# A nanobody against an ABM domain-containing protein

A phenylalanine, the largest purely hydrocarbon side chain at the site, lay in a loop of this ABM domain-containing protein. Nearby helices added arginines, a tyrosine and a histidine, giving a surface that mixed rings with positive charge.

Target sequence, possibly one domain of a larger protein: MESARLDVLSGREEDFLAAFTEARPLIAVQPGFRSLELRRCLDEGRGSRFLLQVEWETLADHTEGFRRSAEYERWRTLLHPYYSPFPEVEHYGEPVLTA

Starting nanobody (VHH): QVQLVESGGGLVRPGGSLRLSCAASGSISSFFFMGWYRQAPGKQRELVARIFSPGLINYADSVKGRFTISRDNAKNAVYLQMNSLKPEDTAVYYCNALENTPDEYEYWGQGTQVTVSS

Structure prediction before any mutation:
């Protein structure tokens, strides 16, 4: 699972969400793509922060496949202008515990 | 390794101008974006201006119309022309760049002080 905290420029959140909607097909067509969730932070004063979680069949489908695709070039052109700072991306394995 | 080196900071009176420069040194690839952040004492670092390789530019609302960012791709350099400076622009200005590779390495300069005071 790919996970990234996205800090969007203040006042640009609606524009970001529209851009994300336009960009969604670019990632959804990728080999190994399974699902994507974008969640907005509920904490007071952090309404410009989002959590992106993407499920991939393998780590390499994201880091080698998508990241090197022509679709990724369009994806980052559409979305990166909204981020400040540029997000750190982390990857997580299968759940070690569930409840 | 890539290093970002800023220059052009200094002391200026309100209404004055400064031009910041930042050049990349070392083993050079292209950058997806280059730009400037600033940090005033006691405040969080904020984006000032950023220019992307396709030509898109971000400006902070507080600097629109006063600051102009430009880049020289042949030199991997970025410039910030700062006009009509105000005391509120006083900060350390940091050059920032994202390498145009799948690893997306992000680089920061050491910063240059800009002080706007009468």
């Amino acid at each position: 699972m790919e996970s990234a905290r996205l800090d969007v420029l203040s006042g640009r959140e609606e524009d970001f969400l529209a851009a994300f909607t336009e960009a969604r097909p670019l990632i959804a067509v990728q080999p190994g793509f399974r699902s994507l969730e974008l969640r907005r932070c509920l904490d007071e004063g952090r309404g410009s922060r989002f959590l992106l979680q993407v499920e991939w069949e393998t780590l390499a489908d994201h880091t080698e496949g998508f990241r090197r695709s022509a679709e990724y070039e369009r994806w980052r052109t559409l979305l990166h202008p909204y981020y400040s700072p540029f997000p750190e991306v982390e990857h997580y394995g299968e759940p070690v515990l569930t409840a | 390794q890539v290093q970002l080196v800023e220059s052009g900071g200094g002391l200026v009176r309100p209404g004055g101008s400064l031009r910041l420069s930042c050049a990349a040194s070392g083993s050079i690839s292209s950058f997806f974006f280059m730009g400037w952040y600033r940090q005033a004492p006691g405040k969080q670092r904020e984006l000032v201006a950023r220019i992307f390789s396709p030509g898109l530019i971000n400006y902070a609302d507080s600097v629109k119309g006063r600051f102009t960012i430009s880049r020289d791709n042949a030199k991997n350099a970025v410039y910030l022309q700062m006009n009509s400076l105000k005391p509120e622009d006083t900060a350390v200005y940091y050059c920032n760049a994202l390498e145009n590779t799948p690893d997306e390495y992000e680089y920061w300069g050491q910063g240059t002080q800009v002080t706007v005071s009468s």

All structures and binding outcomes here came from computer prediction, and none was measured in an assay. Residues were numbered sequentially along each chain, without an antibody numbering scheme. Each variant was made from the best design so far, called the reference, and compared with it.

## CDR3 and the target's loop

The mutation L98→V shortened a hydrophobic side chain in the binder's CDR3. The starting design had no reliable modelled position on the target, so the leucine had no contacts to assign. The predicted effect was large and positive, and the variant became the reference. V98 lay against the target's F86. A compact, branched side chain may have helped CDR3 settle beside that ring.

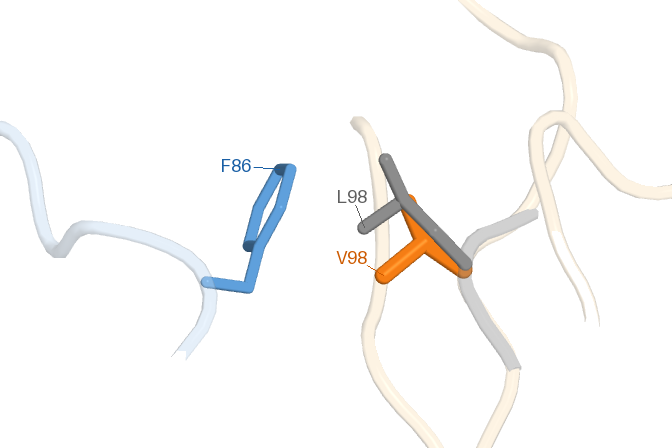
L98→V beside target F86, with the old side chain gray, the new one orange and target residues blue. Dashes in these pictures mark polar contacts in a single prediction; the description keeps to bonds found in a majority of the models.

## CDR2 and the target's H80 and P81

Binder L56 rested on the target's P81, and L56→I moved its branch point closer to the backbone. Predicted affinity increased, and I56 was carried forward. The isoleucine touched the same proline, so the contacts did not explain the gain, though a closer fit was possible.

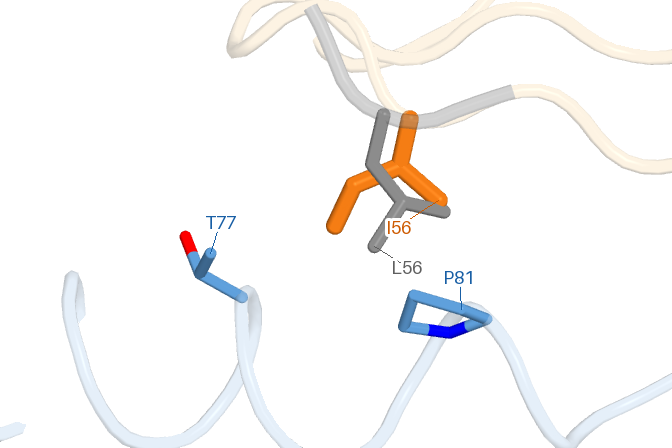
L56→I with target T77 and P81.

F52→L removed an aromatic ring that lay against the target's H80 and P81. This variant scored far below the reference in the prediction and could not be placed reliably on the target. Hydrophobicity alone seemed insufficient, perhaps because a flat ring covers histidine and proline better than a branched chain does.

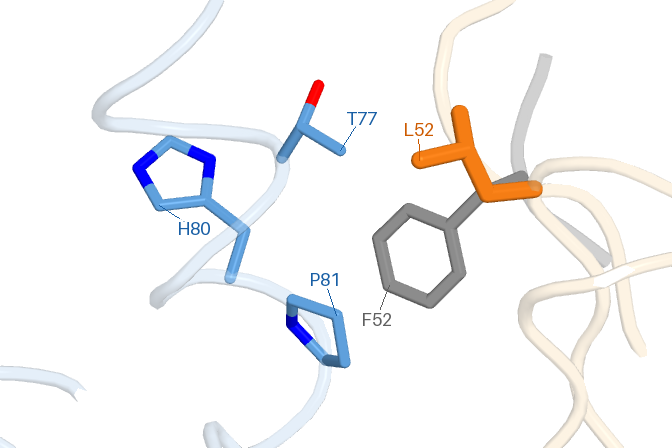
F52→L with target T77, H80 and P81.

With F52→S, the same ring over H80 and P81 gave way to a small polar side chain. Predicted affinity decreased sharply, and the model again found no dependable binding mode. Serine probably left both target rings uncovered.

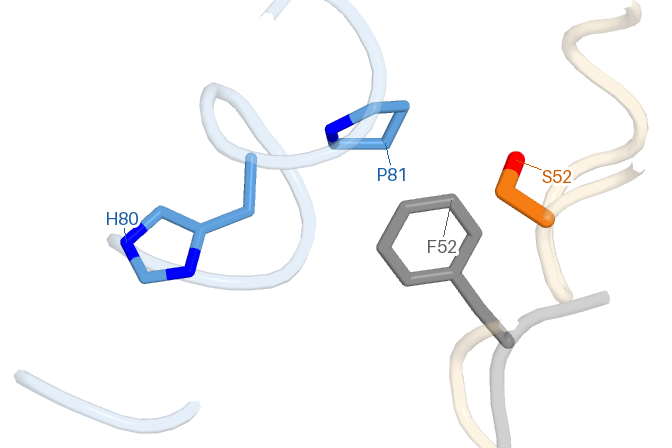
F52→S with target H80 and P81.

F52→Y kept the ring that met H80 and P81 and added a hydroxyl. The variant came out far behind in the prediction, leaving F52 in place. Tyrosine retained the ring contacts and hydrogen-bonded to the backbone of H80, while binder P54 lost touch with target T77. Accommodating the hydroxyl may have shifted CDR2 at a cost the new bond did not repay.

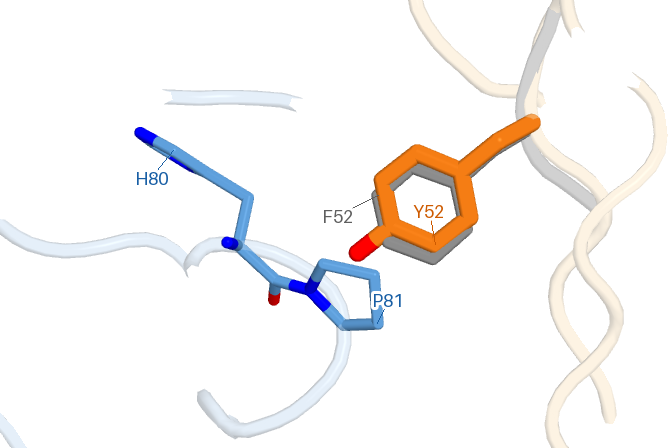
F52→Y with target H80 and P81.

## The binder's CDR1 and CDR3 around F86 and R76

In CDR1, F33→P replaced a phenylalanine that touched the target's F86. The predicted effect was strongly negative. Proline still reached F86, and binder F52 now did too, but binder F32 moved from H80 to T77. The framework residues Y37 and L47 both lost contact with target S84. The smaller, backbone-constraining proline appeared to have rearranged the wider interface.

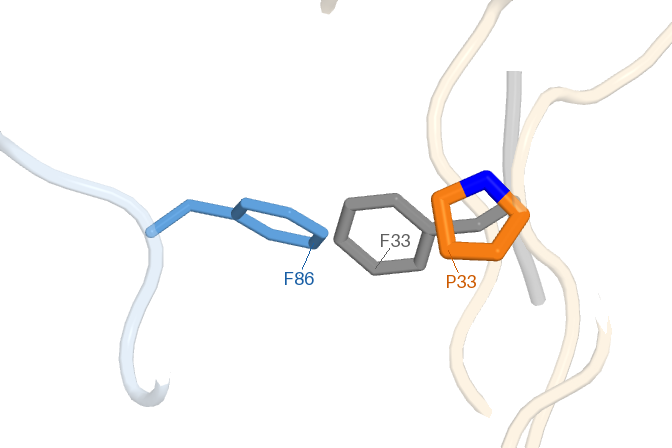
F33→P with target F86.

Binder E104, in CDR3, formed salt bridges with the target's R67 and R76, hydrogen-bonded to Y72, and lay against Y72 and F86. E104→F exchanged it for an uncharged ring. Predicted affinity fell steeply, and no trustworthy complex emerged. Phenylalanine could offer neither charge pairing nor side-chain hydrogen bonds, which likely mattered beside these arginines.

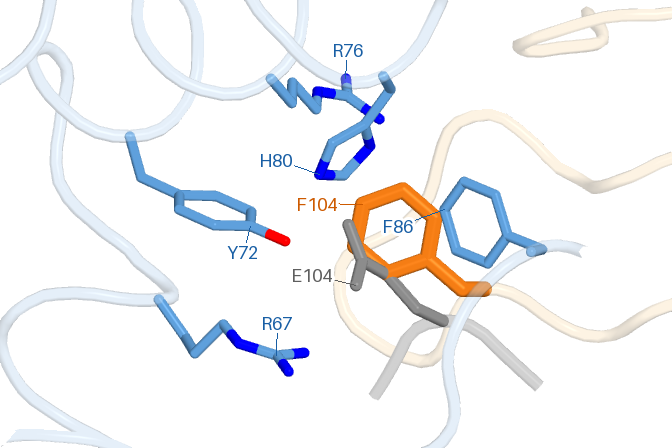
E104→F with target R67, Y72, R76, H80 and F86.

F32→Y added a hydroxyl to a CDR1 ring that rested against the target's R76 and H80. The variant scored below the reference in the prediction and was set aside. Y32 kept those contacts and hydrogen-bonded to the backbone of R76, while binder P54 parted from T77. The new bond may not have compensated for removing water from the hydroxyl.

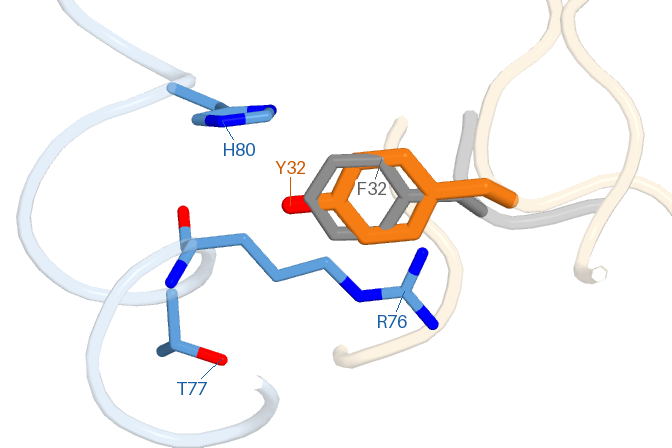
F32→Y with target R76, T77 and H80.

F32→W put a larger ring system in place of the same phenylalanine beside R76 and H80. It came out ahead in the prediction and became the reference. W32 lay against R76 and T77 and hydrogen-bonded to H80, and binder R50 gained a hydrogen bond to the backbone of P81. The indole's broad face and NH donor plausibly suited this stretch of helix. The P54 contact with T77 disappeared here too, so its loss alone was unlikely to explain the tyrosine results.

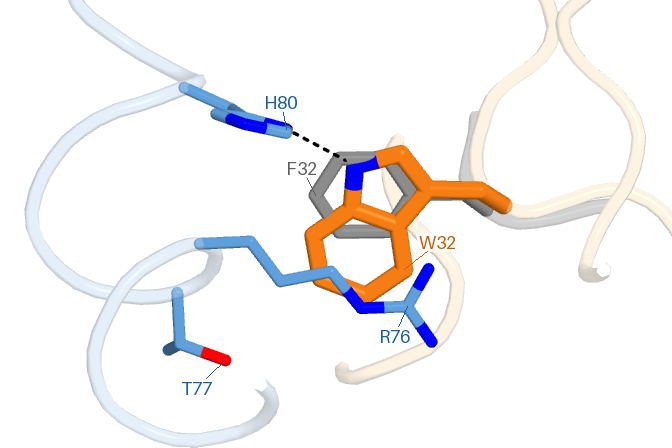
F32→W with target R76, T77 and H80.

V98→L restored the starting leucine where valine touched the target's F86, now with I56 and W32 present. Predicted affinity was essentially unchanged, and the reference kept V98. Leucine also touched F86, while binder E104 lost its salt bridge with R76 and gained a packing contact with R67. The earlier advantage of valine thus appeared to depend on the rest of the binder.

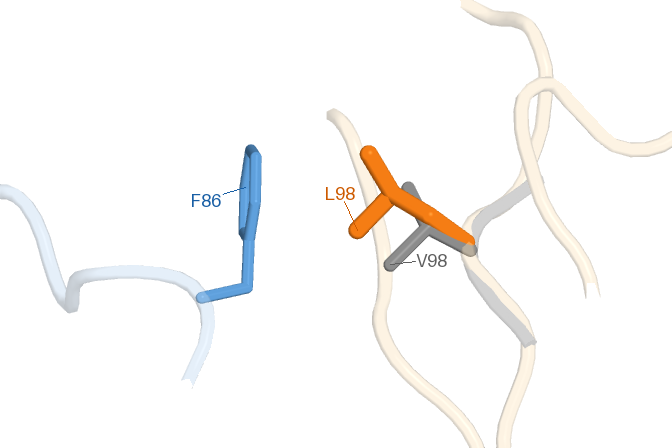
V98→L with target F86.

W32→L substituted an aliphatic side chain for the indole that contacted R76, T77 and H80. The predicted effect was large and negative, with no convincing placement of the nanobody. Leucine lacked both the flat surface and the hydrogen-bond donor, and either loss could have contributed.

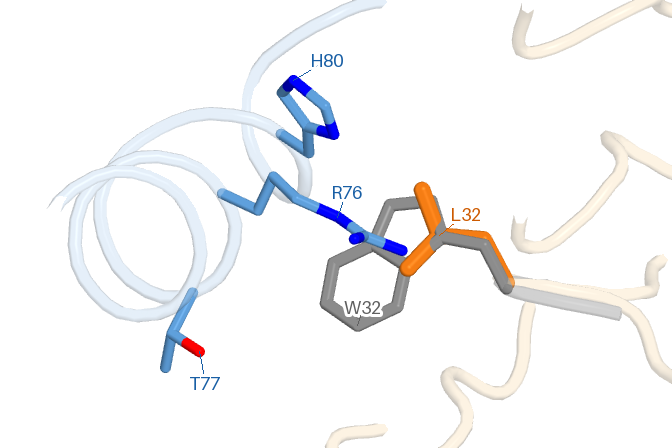
W32→L with target R76, T77 and H80.

V98→T swapped a methyl for a hydroxyl in the valine next to the target's F86. Predicted affinity decreased greatly, and the binding mode became uncertain. Threonine has nearly the shape of valine, and the larger leucine had been tolerated, so polarity was a likelier cause than size.

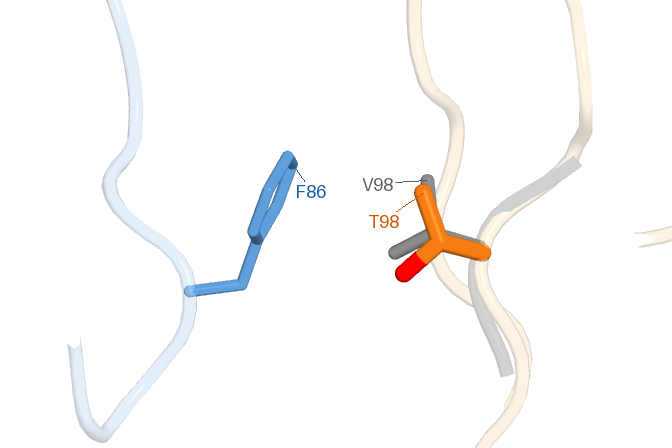
V98→T with target F86, the variant laid onto the earlier design's pose.

## Polar contacts along the interface

In CDR2, R50 hydrogen-bonded to the target's backbone at P81 and Y83. R50→Q made this side chain shorter and neutral. The variant came out behind in the prediction. Glutamine only grazed Y83, suggesting that arginine's length was needed to reach the backbone carbonyls.

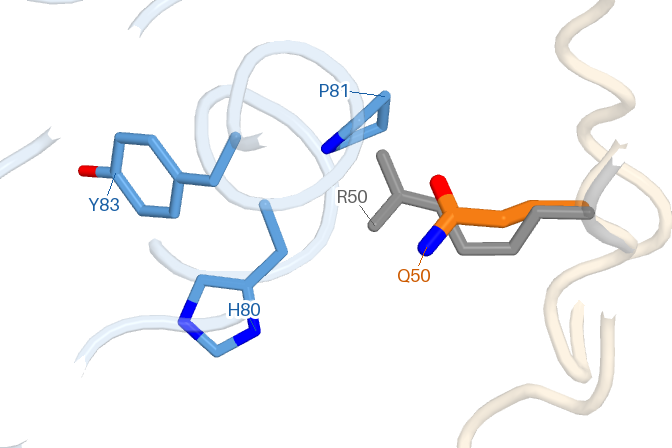
R50→Q with target H80, P81 and Y83.

N100→D placed a negative charge on a CDR3 residue that hydrogen-bonded to the target's R76. The predicted effect was about neutral, and N100 was retained. D100 formed a salt bridge with R76, but binder E104 lost its own. The arginine seemed to have traded partners without a net gain.

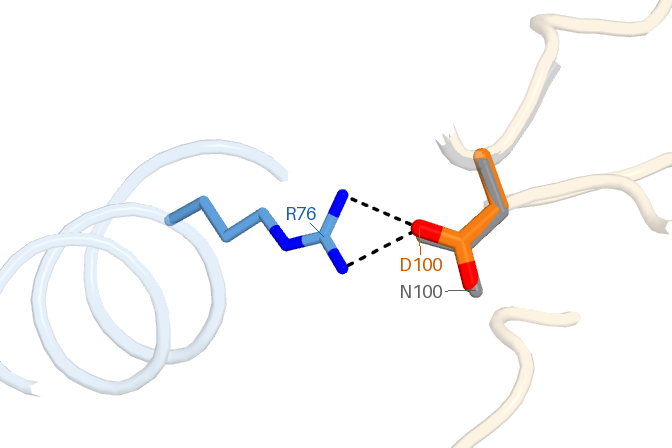
N100→D with target R76.

Binder N58 hydrogen-bonded to the backbone of the target's P81, and N58→G removed its side chain altogether. In the prediction this variant scored far below the reference and had no well-defined position on the target. The missing bond, the added flexibility of glycine, or both may have been responsible.

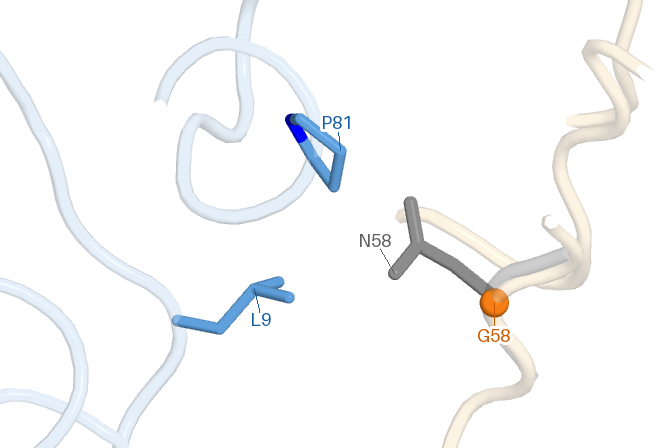
N58→G with target L9 and P81, the variant laid onto the earlier design's pose.

## Side chains facing F86 and the helical surface

F33→L replaced the CDR1 ring touching the target's F86 with a branched hydrophobic chain. Predicted affinity dropped markedly. Leucine still touched F86, so the contacts alone did not account for the drop. Taken with the proline variant, it suggested that the position needed phenylalanine's size or aromatic face.

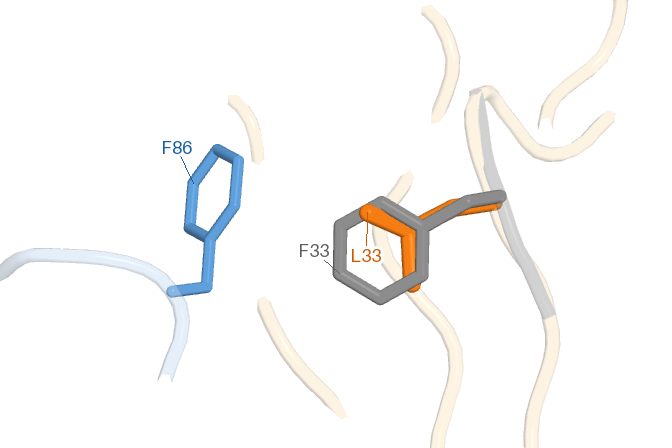
F33→L with target F86.

W32→K introduced a flexible, positively charged side chain where the indole met R76, T77 and H80. The predicted effect was strongly negative, and the model could not settle on a complex. Besides losing the ring, the binder may have been repelled by R76.

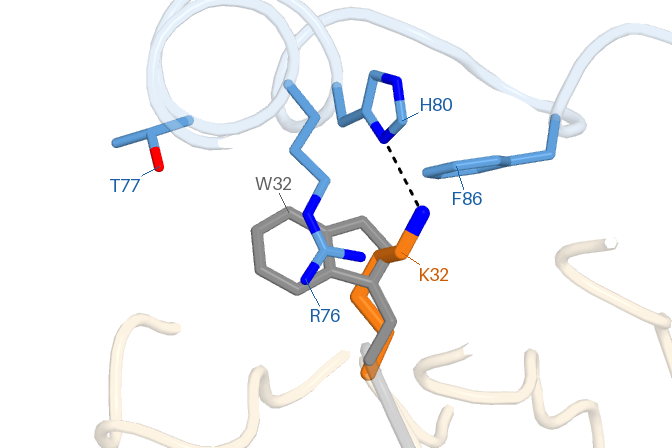
W32→K with target R76, T77, H80 and F86.

W32→D set the opposite charge against the same three target residues. This variant came out far behind the reference in the prediction. D32 formed a salt bridge with R76 and a hydrogen bond with H80. Elsewhere, however, binder L47 left S84, N58 lost its bond to P81, and E104 lost its salt bridge with R76. Complementary charge apparently could not replace the broad ring, which may have helped hold the whole binder in position.

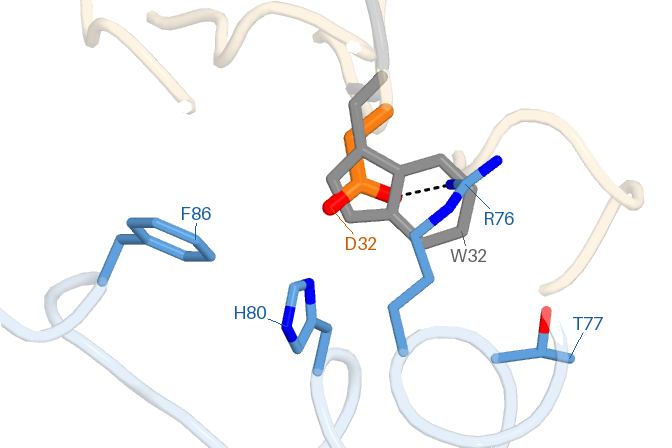
W32→D with target R76, T77, H80 and F86.

E104→Y put a hydroxyl-bearing ring in place of the glutamate that paired with R67 and R76 and contacted Y72 and F86. Predicted affinity decreased, and E104 stayed. Y104 lay against R67, Y72, H80 and F86 and hydrogen-bonded to Y72 and R76. Binder W32 shifted from T77 to F86, and P102 lost contact with target R68. The hydroxyl may explain why the penalty was milder than with phenylalanine, but the added packing did not seem to make up for the salt bridges.

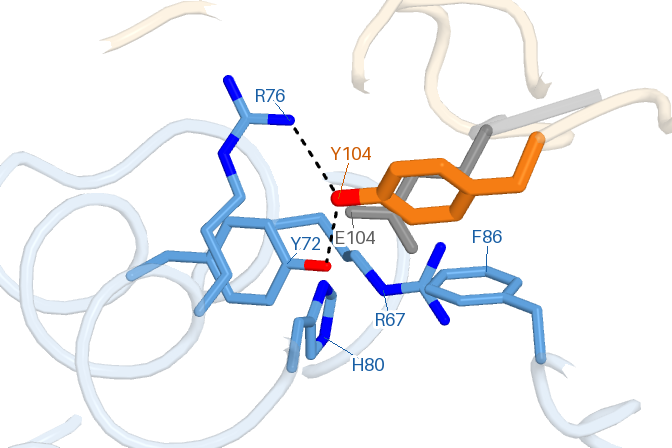
E104→Y with target R67, Y72, R76, H80 and F86.

## The whole interface

The best design carried L98→V, L56→I and F32→W. Its predicted affinity was far above that of the starting nanobody, and its interface was modelled with confidence.

Final sequence: QVQLVESGGGLVRPGGSLRLSCAASGSISSFWFMGWYRQAPGKQRELVARIFSPGIINYADSVKGRFTISRDNAKNAVYLQMNSLKPEDTAVYYCNAVENTPDEYEYWGQGTQVTVSS

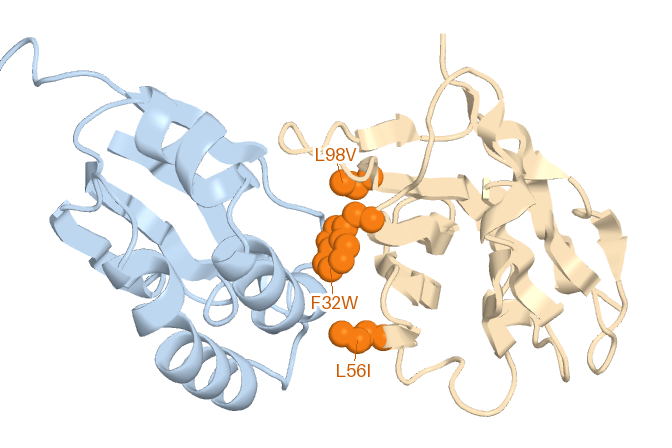
The final complex, with the target pale blue, the binder pale orange and the side chains that differ from the start as orange spheres.

The predictions favored aromatic side chains at three binder positions: tryptophan at 32 against the target's R76, T77 and H80, phenylalanine at 33 against F86, and phenylalanine at 52 over H80 and P81. Aliphatic residues suited the spots beside them, with isoleucine at 56 on P81 and valine or, in the improved binder, leucine at 98 on F86.

Among polar residues, they favored glutamate at 104 facing the target's R67 and R76, and arginine at 50 and asparagine at 58 reaching the backbone around P81. Position 100 accepted asparagine or aspartate. Binder Y37 and L47 on target S84, and P102 on R67 and R68, completed the modelled interface but were never varied.

The predictions disfavored replacing any of the three rings with a non-aromatic side chain, placing tyrosine at 32 or 52, making 98 polar, shortening 50 or 58, and trading the charge at 104 for a ring. An added hydrogen bond or salt bridge was not enough on its own to raise predicted affinity, particularly when existing contacts were lost in exchange.